# Antibody Fv variants against a DUF2188 domain-containing protein

The target is a DUF2188 domain-containing protein from Cyanobacteriota.

Target sequence: MTFRIKTHDAWGSTPVGDFPSLEAARQAFSSICQDPWYQQDGTVKGIELVEVQANGQSQRLDWHASA

Starting Fv, with VH and VL each numbered sequentially: VH: EVQLVESGGGLVQPGGSLRLSCAASGFTSRNYDLNWVRQAPGKGLEWVGEIRTKRASYTTHYAESVKGRFTISRDDSKNSLYLQMNSLKTEDTAVYYCARSSAYSYTPDFSFHVLAPWGQGTTVTVSS VL: DIVMTQTPLSLSVTPGQPASISCKSSQSLLLSNGLTFLNWVLQKPGQSPQRLIYEVSNRSSGVPDRFSGSGSGTDFTLKISRVEAEDVGVYYCMQTGGSVTFGQGTKLEIK

Backbone model:
């Protein structure tokens, strides 16, 4: 089981980090959502935090829509 | 729409040089690792190499078959990826594709290559 | 380098019938994080490659549900439950867990 952060754009979603714990993932998610690198990217629609099970199934834990 | 368009292919003699370009549109290239993949005529796909984002210090990696002869670079202000090919050999004859991947800044122990989408390709022919 | 071996290398299928392609890696693709970056790529005639399946069994957006991927460790399979004319092309397995390597390709034709 892992926690994944993904960015979403017109093509679809792209993973940008895998984390071994929810705590690490939530800290990274908050940092990435506030990061000018992503905030200034006019092509990113949002940032997603998911839990990915060993069987490949995923569940959205958080979502940050871009302005 | 998200697109990648390669250019700069052509005919070159063995020992020669050629520079390929890949223009990205519909996404901000600085956020993504970028890759070159090639396909010799009638053959399968072969990974050529990658260049990572600025956050990964623009680190490059190359297939052994091209190491020392090919150089990958990027200009994120122009949304562009480049492949400088030197000391070309007949076995470098191929269609060259660029492909988008992802930046993986939080897990340095492995690479996370999506390789989607791909460009249309540009043809390089190395022949006497 | 991890060697990816596909079988068969060529496949001729009657429309509407199933097809199955095997991909075997020279070492386990299971990473320390519990994930396996095994992908399937289709190159239709005259087109650039497109990703069909990622992380063993996940279909890319727009890929019909007649395509399915499975496997673990060193043995992986792509199945097409009912082959259609638009499925012709060359199928590659691809591992991306460190370096990137491709299988030799399997050419699928309609007979």
């Amino acid at each position: 089981m892992t926690f994944r952060i993904k960015t979403h754009d017109a093509w679809g979603s792209t993973p940008v980090g895998d984390f071994p714990s929810l705590e690490a993932a939530r800290q990274a998610f908050s940092s990435i959502c506030q990061d000018p690198w992503y905030q200034q990217d006019g092509t990113v629609k949002g940032i997603e935090l998911v839990e990915v099970q060993a069987n490949g199934q995923s569940q959205r834990l958080d979502w940050h829509a871009s302005a | 729409e998200v697109q990648l368009v390669e250019s700069g292919g052509g005919l070159v003699q063995p020992g020669g040089s050629l520079r390929l370009s890949c223009a990205a549109s519909g996404f901000t290239s600085r956020n993504y690792d970028l890759n070159w993949v090639r396909q010799a005529p009638g053959k399968g796909l072969e990974w050529v190499g990658e260049i990572r984002t600025k956050r990964a210090s623009y680190t490059t990696h190359y297939a052994e078959s091209v190491k020392g002869r090919f150089t990958i670079s990027r200009d994120d202000s122009k949304n562009s990826l480049y492949l400088q090919m030197n000391s070309l050999k007949t076995e470098d004859t191929a269609v060259y594709y660029c492909a988008r991947s992802s930046a993986y800044s939080y897990t340095p122990d492995f690479s996370f290559h999506v390789l989607a989408p791909w460009g249309q390709g540009t043809t390089v022919t190395v022949s006497s | 380098d991890i060697v990816m071996t596909q079988t068969p290398l060529s496949l001729s299928v009657t429309p509407g019938q199933p097809a199955s392609i095997s991909c075997k890696s020279s070492q386990s693709l299971l990473l320390s994080n519990g994930l396996t970056f095994l992908n399937w790529v289709l190159q239709k005639p005259g087109q650039s490659p497109q990703r069909l399946i990622y992380e063993v069994s996940n279909r890319s957006s727009g890929v019909p549900d007649r395509f399915s991927g499975s496997g673990s460790g060193t043995d992986f399979t792509l199945k097409i439950s009912r082959v259609e004319a638009e499925d012709v092309g060359v199928y590659y397995c691809m591992q991306t867990g460190g370096s990137v390597t491709f299988g030799q390709g399997t050419k699928l034709e309609i007979k």

Every structure and outcome here comes from computational prediction, not from an experiment.

## Round 1: VH K54→M

Computationally, the binder carrying VH K54→M binds more favorably than the starting design. The lysine in CDR-H2 has no consistent target partner, while the methionine grazes target W37. VH T107 also picks up packing against target G17 and D18. An uncharged, flexible side chain may be a better neighbor for the tryptophan ring, though so light a contact is only a partial explanation. This variant becomes the running best.

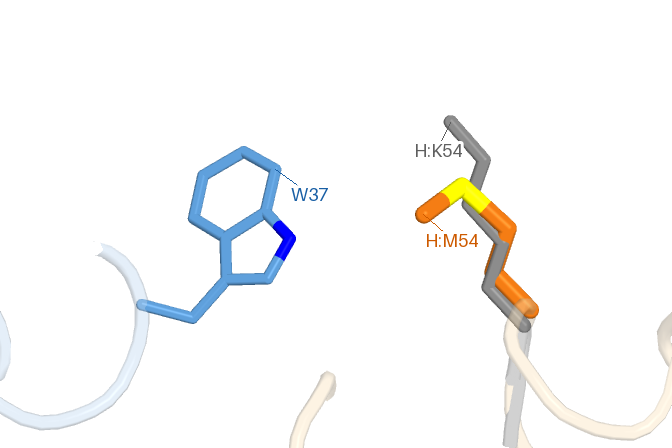
VH K54→M beside target W37, with the old side chain in gray, the new one in orange and the target in blue. In every panel, a dashed line is a polar contact in that particular model; only those that persist from model to model count as bonds in the text.

## Round 2: VH R100→F

Built from the running best, the VH R100→F variant is predicted to be the weaker binder. The arginine in CDR-H3 forms a salt bridge with target D9, and with phenylalanine there the complex cannot be placed with confidence. A neutral ring cannot pair with a carboxylate, so losing that bridge is the likely cost. The arginine stays.

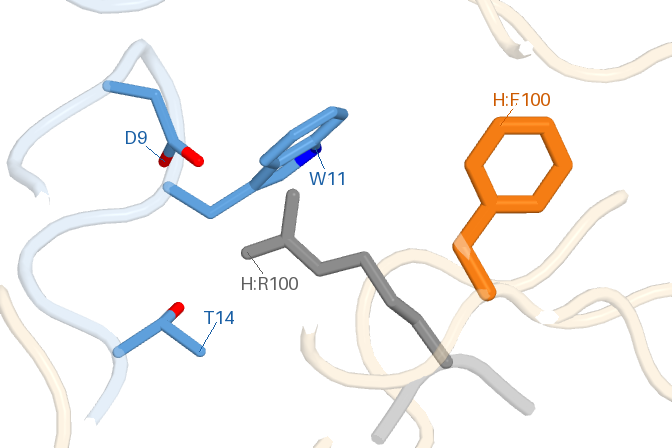
VH R100→F with target D9, W11 and T14.

## Round 3: VH Y104→R and VL E55→R

Together, VH Y104→R and VL E55→R strongly disfavor predicted binding. In the running best, VH Y104 lies along the target strand from P15 to D18 and hydrogen-bonds to D18, while VL E55 forms a salt bridge with target R4. The variant has no reliable bound arrangement. Removing the flat ring could hurt, as could facing target R4 with another positive charge, but this round cannot separate the two. Neither replacement is kept.

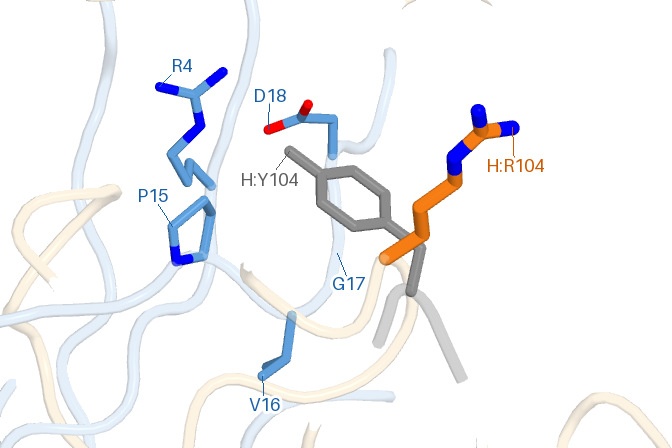
VH Y104→R laid onto the earlier design's pose, with target R4 and P15 through D18.

## Round 4: VH R30→V

In the prediction, the binder carrying VH R30→V binds comparably to the running best. The CDR-H1 arginine rests against target W37 and hydrogen-bonds to its backbone, whereas valine makes no lasting contact. Elsewhere, VH Y104 gains a hydrogen bond to target D35 and VH F110 settles against target P15 and V16, while VH T107 leaves target G17 and D18. Either the arginine contributes little or these shifts offset its loss. The running best is unchanged.

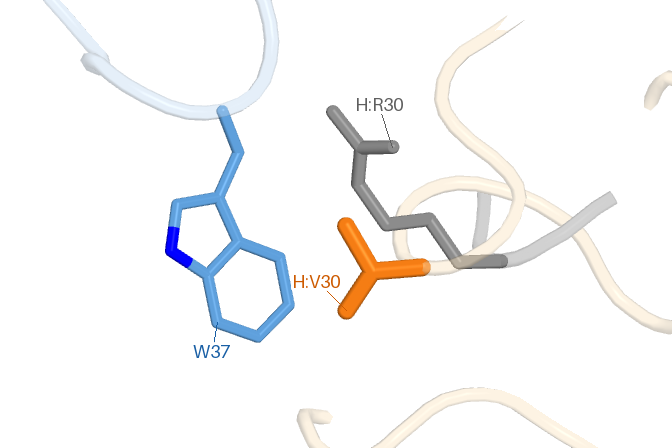
VH R30→V with target W37.

## Round 5: VH R100→D and VH Y104→N

The variant with VH R100→D and VH Y104→N is predicted to bind far more weakly than the running best. The original residues supply the salt bridge to target D9 and the packing along target P15 to D18, and no trustworthy complex emerges without them. Aspartate would be expected to repel target D9, and asparagine covers much less strand than tyrosine. Their separate shares are unknown, and both are dropped.

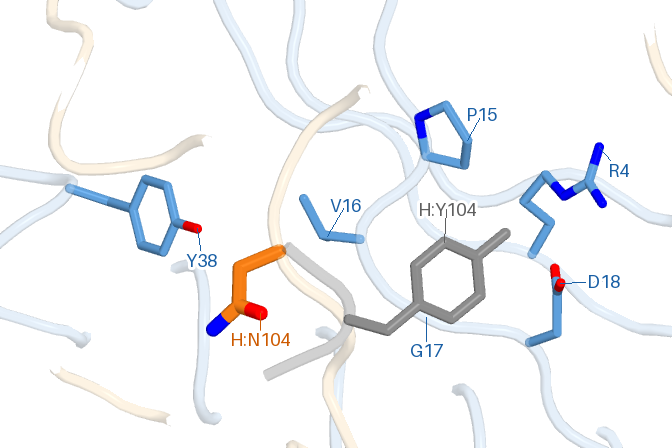
VH Y104→N laid onto the earlier design's pose, with target R4, P15 through D18 and Y38.

## Round 6: VH F110→Y and VL L35→Q

Combining VH F110→Y with VL L35→Q strongly disfavors modelled binding. VH F110 has no regular target contact in the running best, while VL L35 in CDR-L1 leans against target D18. The variant's placement is too uncertain to read new contacts from. Glutamine may pack less well than leucine, or the added tyrosine hydroxyl may disturb CDR-H3, but the contacts do not settle it. Neither goes forward.

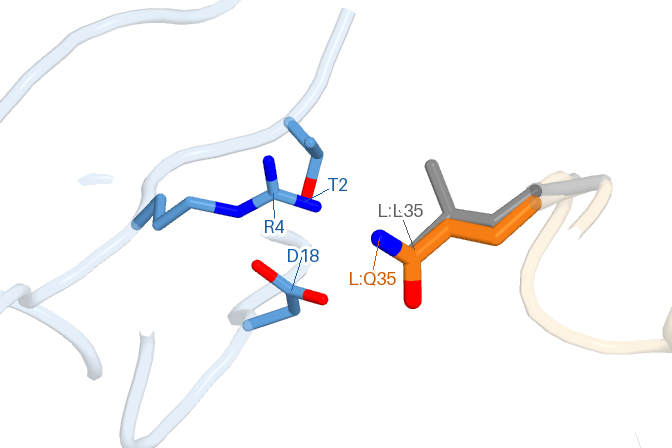
VL L35→Q laid onto the earlier design's pose, with target T2, R4 and D18.

## Round 7: VH Y106→R

Computationally, the binder carrying VH Y106→R binds far less favorably than the running best. This CDR-H3 tyrosine packs against I32 on a target helix and hydrogen-bonds to target D35. With arginine, no convincing binding mode appears. Tyrosine probably suits the spot because it offers a ring to the hydrophobic isoleucine and a hydroxyl to the aspartate. A positive charge near that acid is apparently no substitute, and the tyrosine is retained.

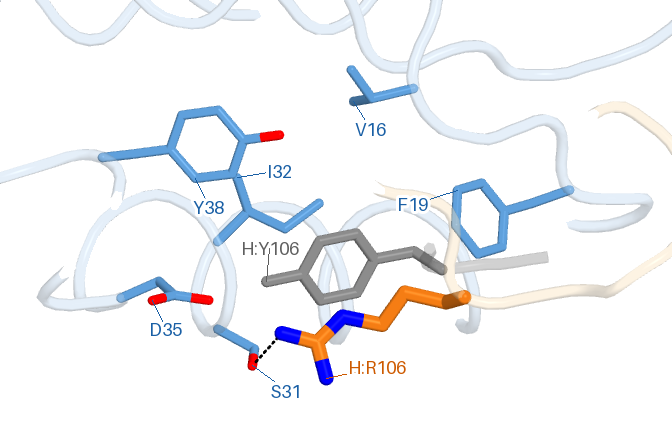
VH Y106→R with target V16, F19, S31, I32, D35 and Y38.

## Round 8: VH Y32→V and VL L35→I

Made from the running best, the variant with VH Y32→V and VL L35→I is by far the weaker predicted binder. Beforehand, VH Y32 sits against target T14 and VL L35 against target D18. Afterward, the Fv has no well-defined position on the target. Valine lacks tyrosine's reach, and isoleucine branches closer to the backbone than leucine, so either could spoil the fit. Both are discarded.

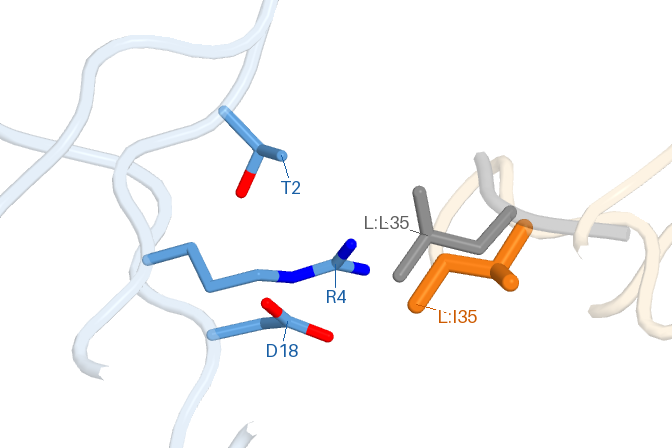
VL L35→I laid onto the earlier design's pose, with target T2, R4 and D18.

## Round 9: VH N31→Y and VH V114→T

Pairing VH N31→Y with VH V114→T favors predicted binding. The CDR-H1 asparagine touches target Y38 and hydrogen-bonds to target D41. Tyrosine keeps both interactions, adds packing against target W37 and V44, and hydrogen-bonds to the W37 backbone. In CDR-H3, threonine gives up the valine's contact with target P15. VH S102 also gains a hydrogen bond to target T14, while VH T107 loses its packing against target G17 and D18.

Fuller coverage of the target's aromatic patch is a plausible reason for the gain, although neither replacement is tested alone. Both join VH M54 in the new running best.

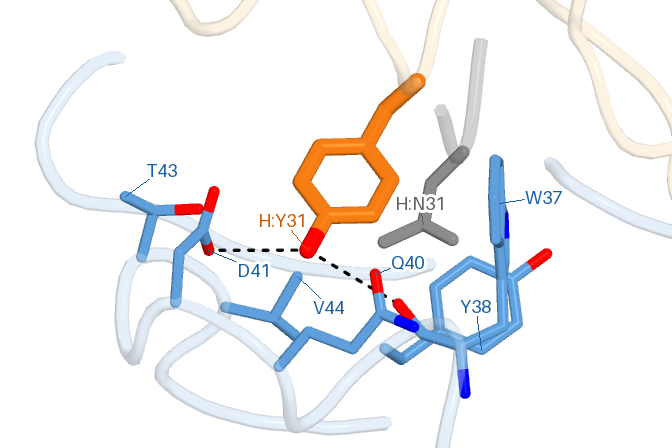
VH N31→Y with target W37, Y38, Q40, D41, T43 and V44.

## Round 10: VH T28→S

As modelled, the binder carrying VH T28→S binds about as well as the running best. The CDR-H1 threonine only brushes D41 and T43 in a target loop, while serine hydrogen-bonds to D41. That bond brings no clear benefit, perhaps because a surface hydroxyl can bond to water just as readily. Serine is not adopted.

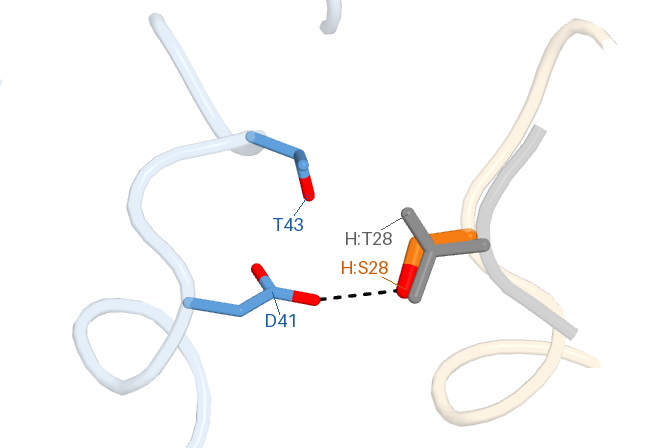
VH T28→S with target D41 and T43.

## Round 11: VL L35→N and VL E55→Q

The variant with VL L35→N and VL E55→Q is computed to be a much weaker binder than the running best. The leucine packs against target T2 and D18, and the CDR-L2 glutamate pairs with target R4. The variant yields no dependable complex. Glutamine preserves glutamate's shape but removes its charge, while asparagine makes a hydrophobic contact polar. Either or both could be responsible, and neither is kept.

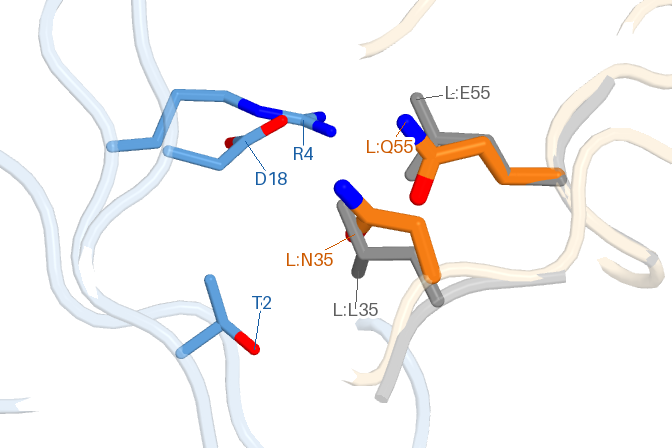
VL L35→N and VL E55→Q laid onto the earlier design's pose, with target T2, R4 and D18.

## Round 12: VL F37→D and VL N58→L

Introducing VL F37→D and VL N58→L heavily disfavors predicted binding. The phenylalanine skims target R4 and D18, and the asparagine just reaches target G56. Neither new side chain holds a target contact, although VH F110 gains packing along target P15 to G17.

Such faint lost contacts do not explain so large a drop. The phenylalanine might support neighboring binder loops, or an aspartate might sit poorly near target D18. The running best stands.

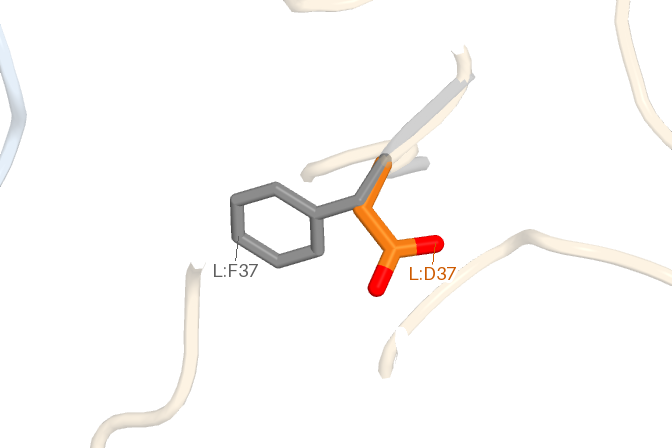
VL F37→D with the old binder laid onto the new pose and no target residue close enough to draw.

## Round 13: VH Y104→E

Computationally, the binder carrying VH Y104→E binds much less favorably than the running best. Tyrosine covers target P15 through D18 and hydrogen-bonds to target R4 and D18. Glutamate manages only a glancing contact with target V16, and the hydrogen bond from VH S102 to target T14 disappears too.

This replacement isolates the position. A need for a broad ring along the strand would fit this result and those of the pairs containing arginine or asparagine here. Repulsion from target D18 may add to the cost. The tyrosine stays.

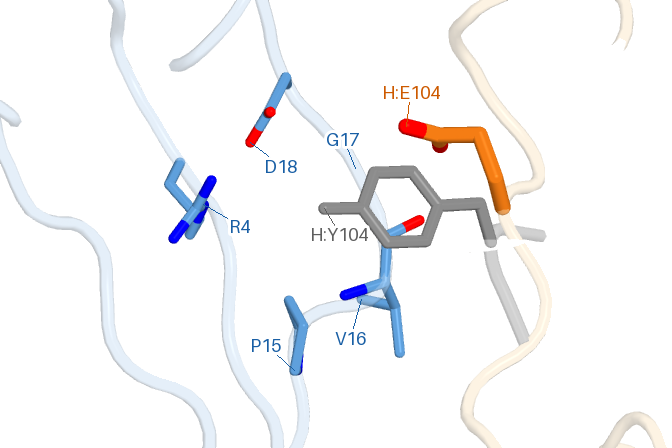
VH Y104→E with target R4 and P15 through D18.

## Round 14: VH T28→N

Built from the running best, the VH T28→N variant is the stronger predicted binder. Where threonine makes only marginal contact with target D41 and T43, asparagine both hydrogen-bonds to D41 and packs against it. Serine also forms a hydrogen bond but gives no clear gain, which suggests that the longer amide's closer fit makes the difference. VH N28 is carried into the new running best.

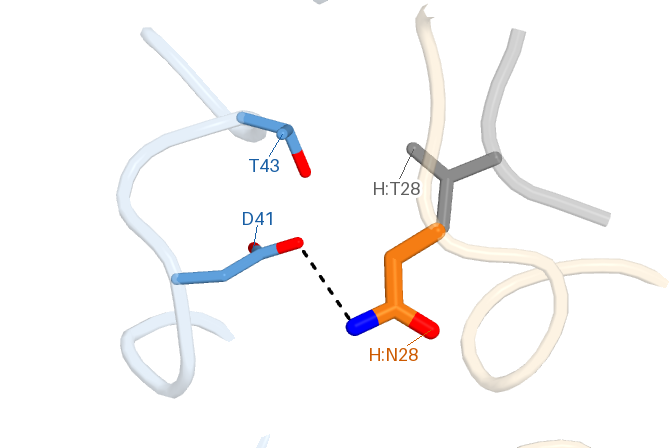
VH T28→N with target D41 and T43.

## Round 15: VH S105→T and VL L35→G

VH S105→T together with VL L35→G disfavors computed binding. Threonine preserves the serine's main-chain hydrogen bond with target V16 and its hydrogen bond to target Y38. Glycine loses the leucine's packing against target D18. Elsewhere, VH R30 gains a hydrogen bond to target Q40 and VH H113 meets target P15, while VH T107 leaves target F19.

The lost packing is a reasonable suspect, but a cost from threonine's extra methyl group cannot be excluded. Both replacements are set aside.

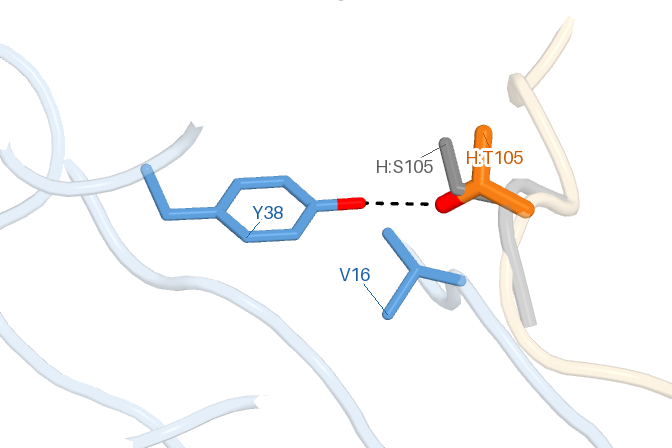
VH S105→T with target V16 and Y38.

## Round 16: VH R55→Y

In the prediction, the binder carrying VH R55→Y binds far less favorably than the running best. This CDR-H2 arginine forms a salt bridge with target D35 and lies against target W37. With tyrosine, the bound orientation becomes uncertain. A ring could in principle pack against tryptophan but cannot replace the charge pair, which is probably the main loss. The arginine is retained.

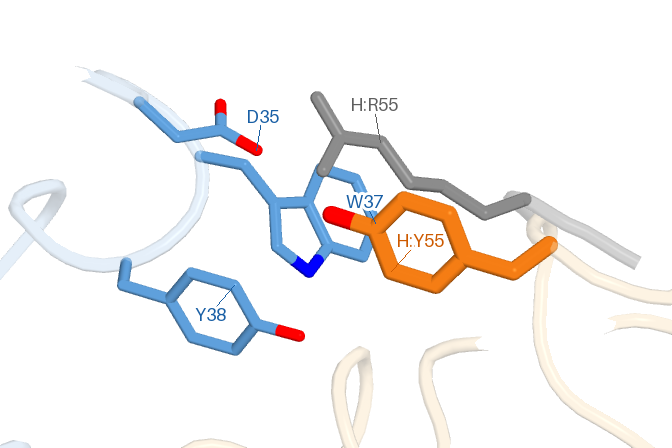
VH R55→Y laid onto the earlier design's pose, with target D35, W37 and Y38.

## Round 17: VH R30→Y

Made from the running best, the VH R30→Y variant is predicted to be the weaker binder. Both side chains pack against target W37 and Q40, but tyrosine trades the hydrogen bond to the W37 backbone for one to Q40. VH T53 gains contact with target W37, while VH Y104 loses packing against target D18 and VH T107 against target F19.

Since the small valine is tolerated here in an earlier background, losing arginine is unlikely to be the whole cause. The bulky ring may instead shift the Fv at the expense of CDR-H3. It is not kept.

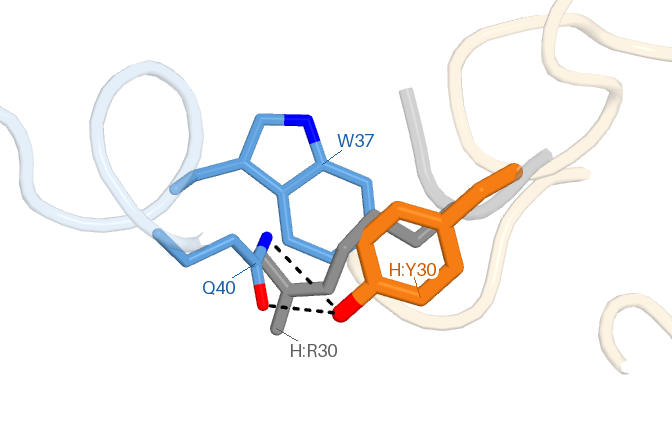
VH R30→Y with target W37 and Q40.

## The overall best: VH T28→N, N31→Y, K54→M and V114→T

The design from round 14 ranks highest, carrying these four VH replacements and an unchanged VL. It is predicted to bind far better than the start, and its interface is modelled with confidence.

Final Fv: VH: EVQLVESGGGLVQPGGSLRLSCAASGFNSRYYDLNWVRQAPGKGLEWVGEIRTMRASYTTHYAESVKGRFTISRDDSKNSLYLQMNSLKTEDTAVYYCARSSAYSYTPDFSFHTLAPWGQGTTVTVSS VL: DIVMTQTPLSLSVTPGQPASISCKSSQSLLLSNGLTFLNWVLQKPGQSPQRLIYEVSNRSSGVPDRFSGSGSGTDFTLKISRVEAEDVGVYYCMQTGGSVTFGQGTKLEIK

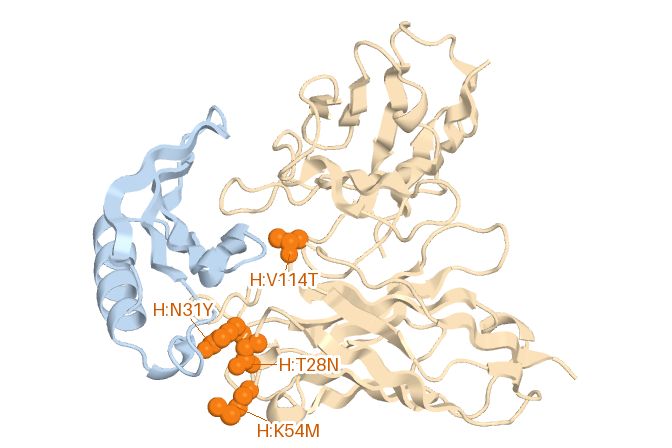
The whole final complex, with the target in pale blue, the binder in pale orange and the side chains that differ from the start as orange spheres.

## What this target wants from a binder

Along the target strand from P15 to F19, the predictions favor a CDR-H3 that combines aromatic packing with backbone pairing. VH Y104 covers the strand, VH S105 and Y106 form main-chain hydrogen bonds with target V16, and VH Y106 also reaches target I32, D35 and Y38.

They also favor three charge pairs: VH R100 with target D9, VH R55 with target D35, and VL E55 with target R4. Single replacements support the two arginines, while the evidence for the glutamate comes only from paired replacements.

Around target W37, Y38 and D41, the preferred set is an aromatic at VH 31 (tested only alongside VH T114), methionine at VH 54 and an amide at VH 28. Target W11 is covered by VH V2, A116 and P117, which are never varied.

The predictions argue against putting charged residues at VH 104 or 106, removing the salt bridges, or placing tyrosine at VH 30. Keeping VH Y32, VL L35 and VL F37 is also prudent, because every pair that changes one of them fares worse. An added hydrogen bond is not always enough here, and the favored variants all gain some packing while leaving the charge pairs in place.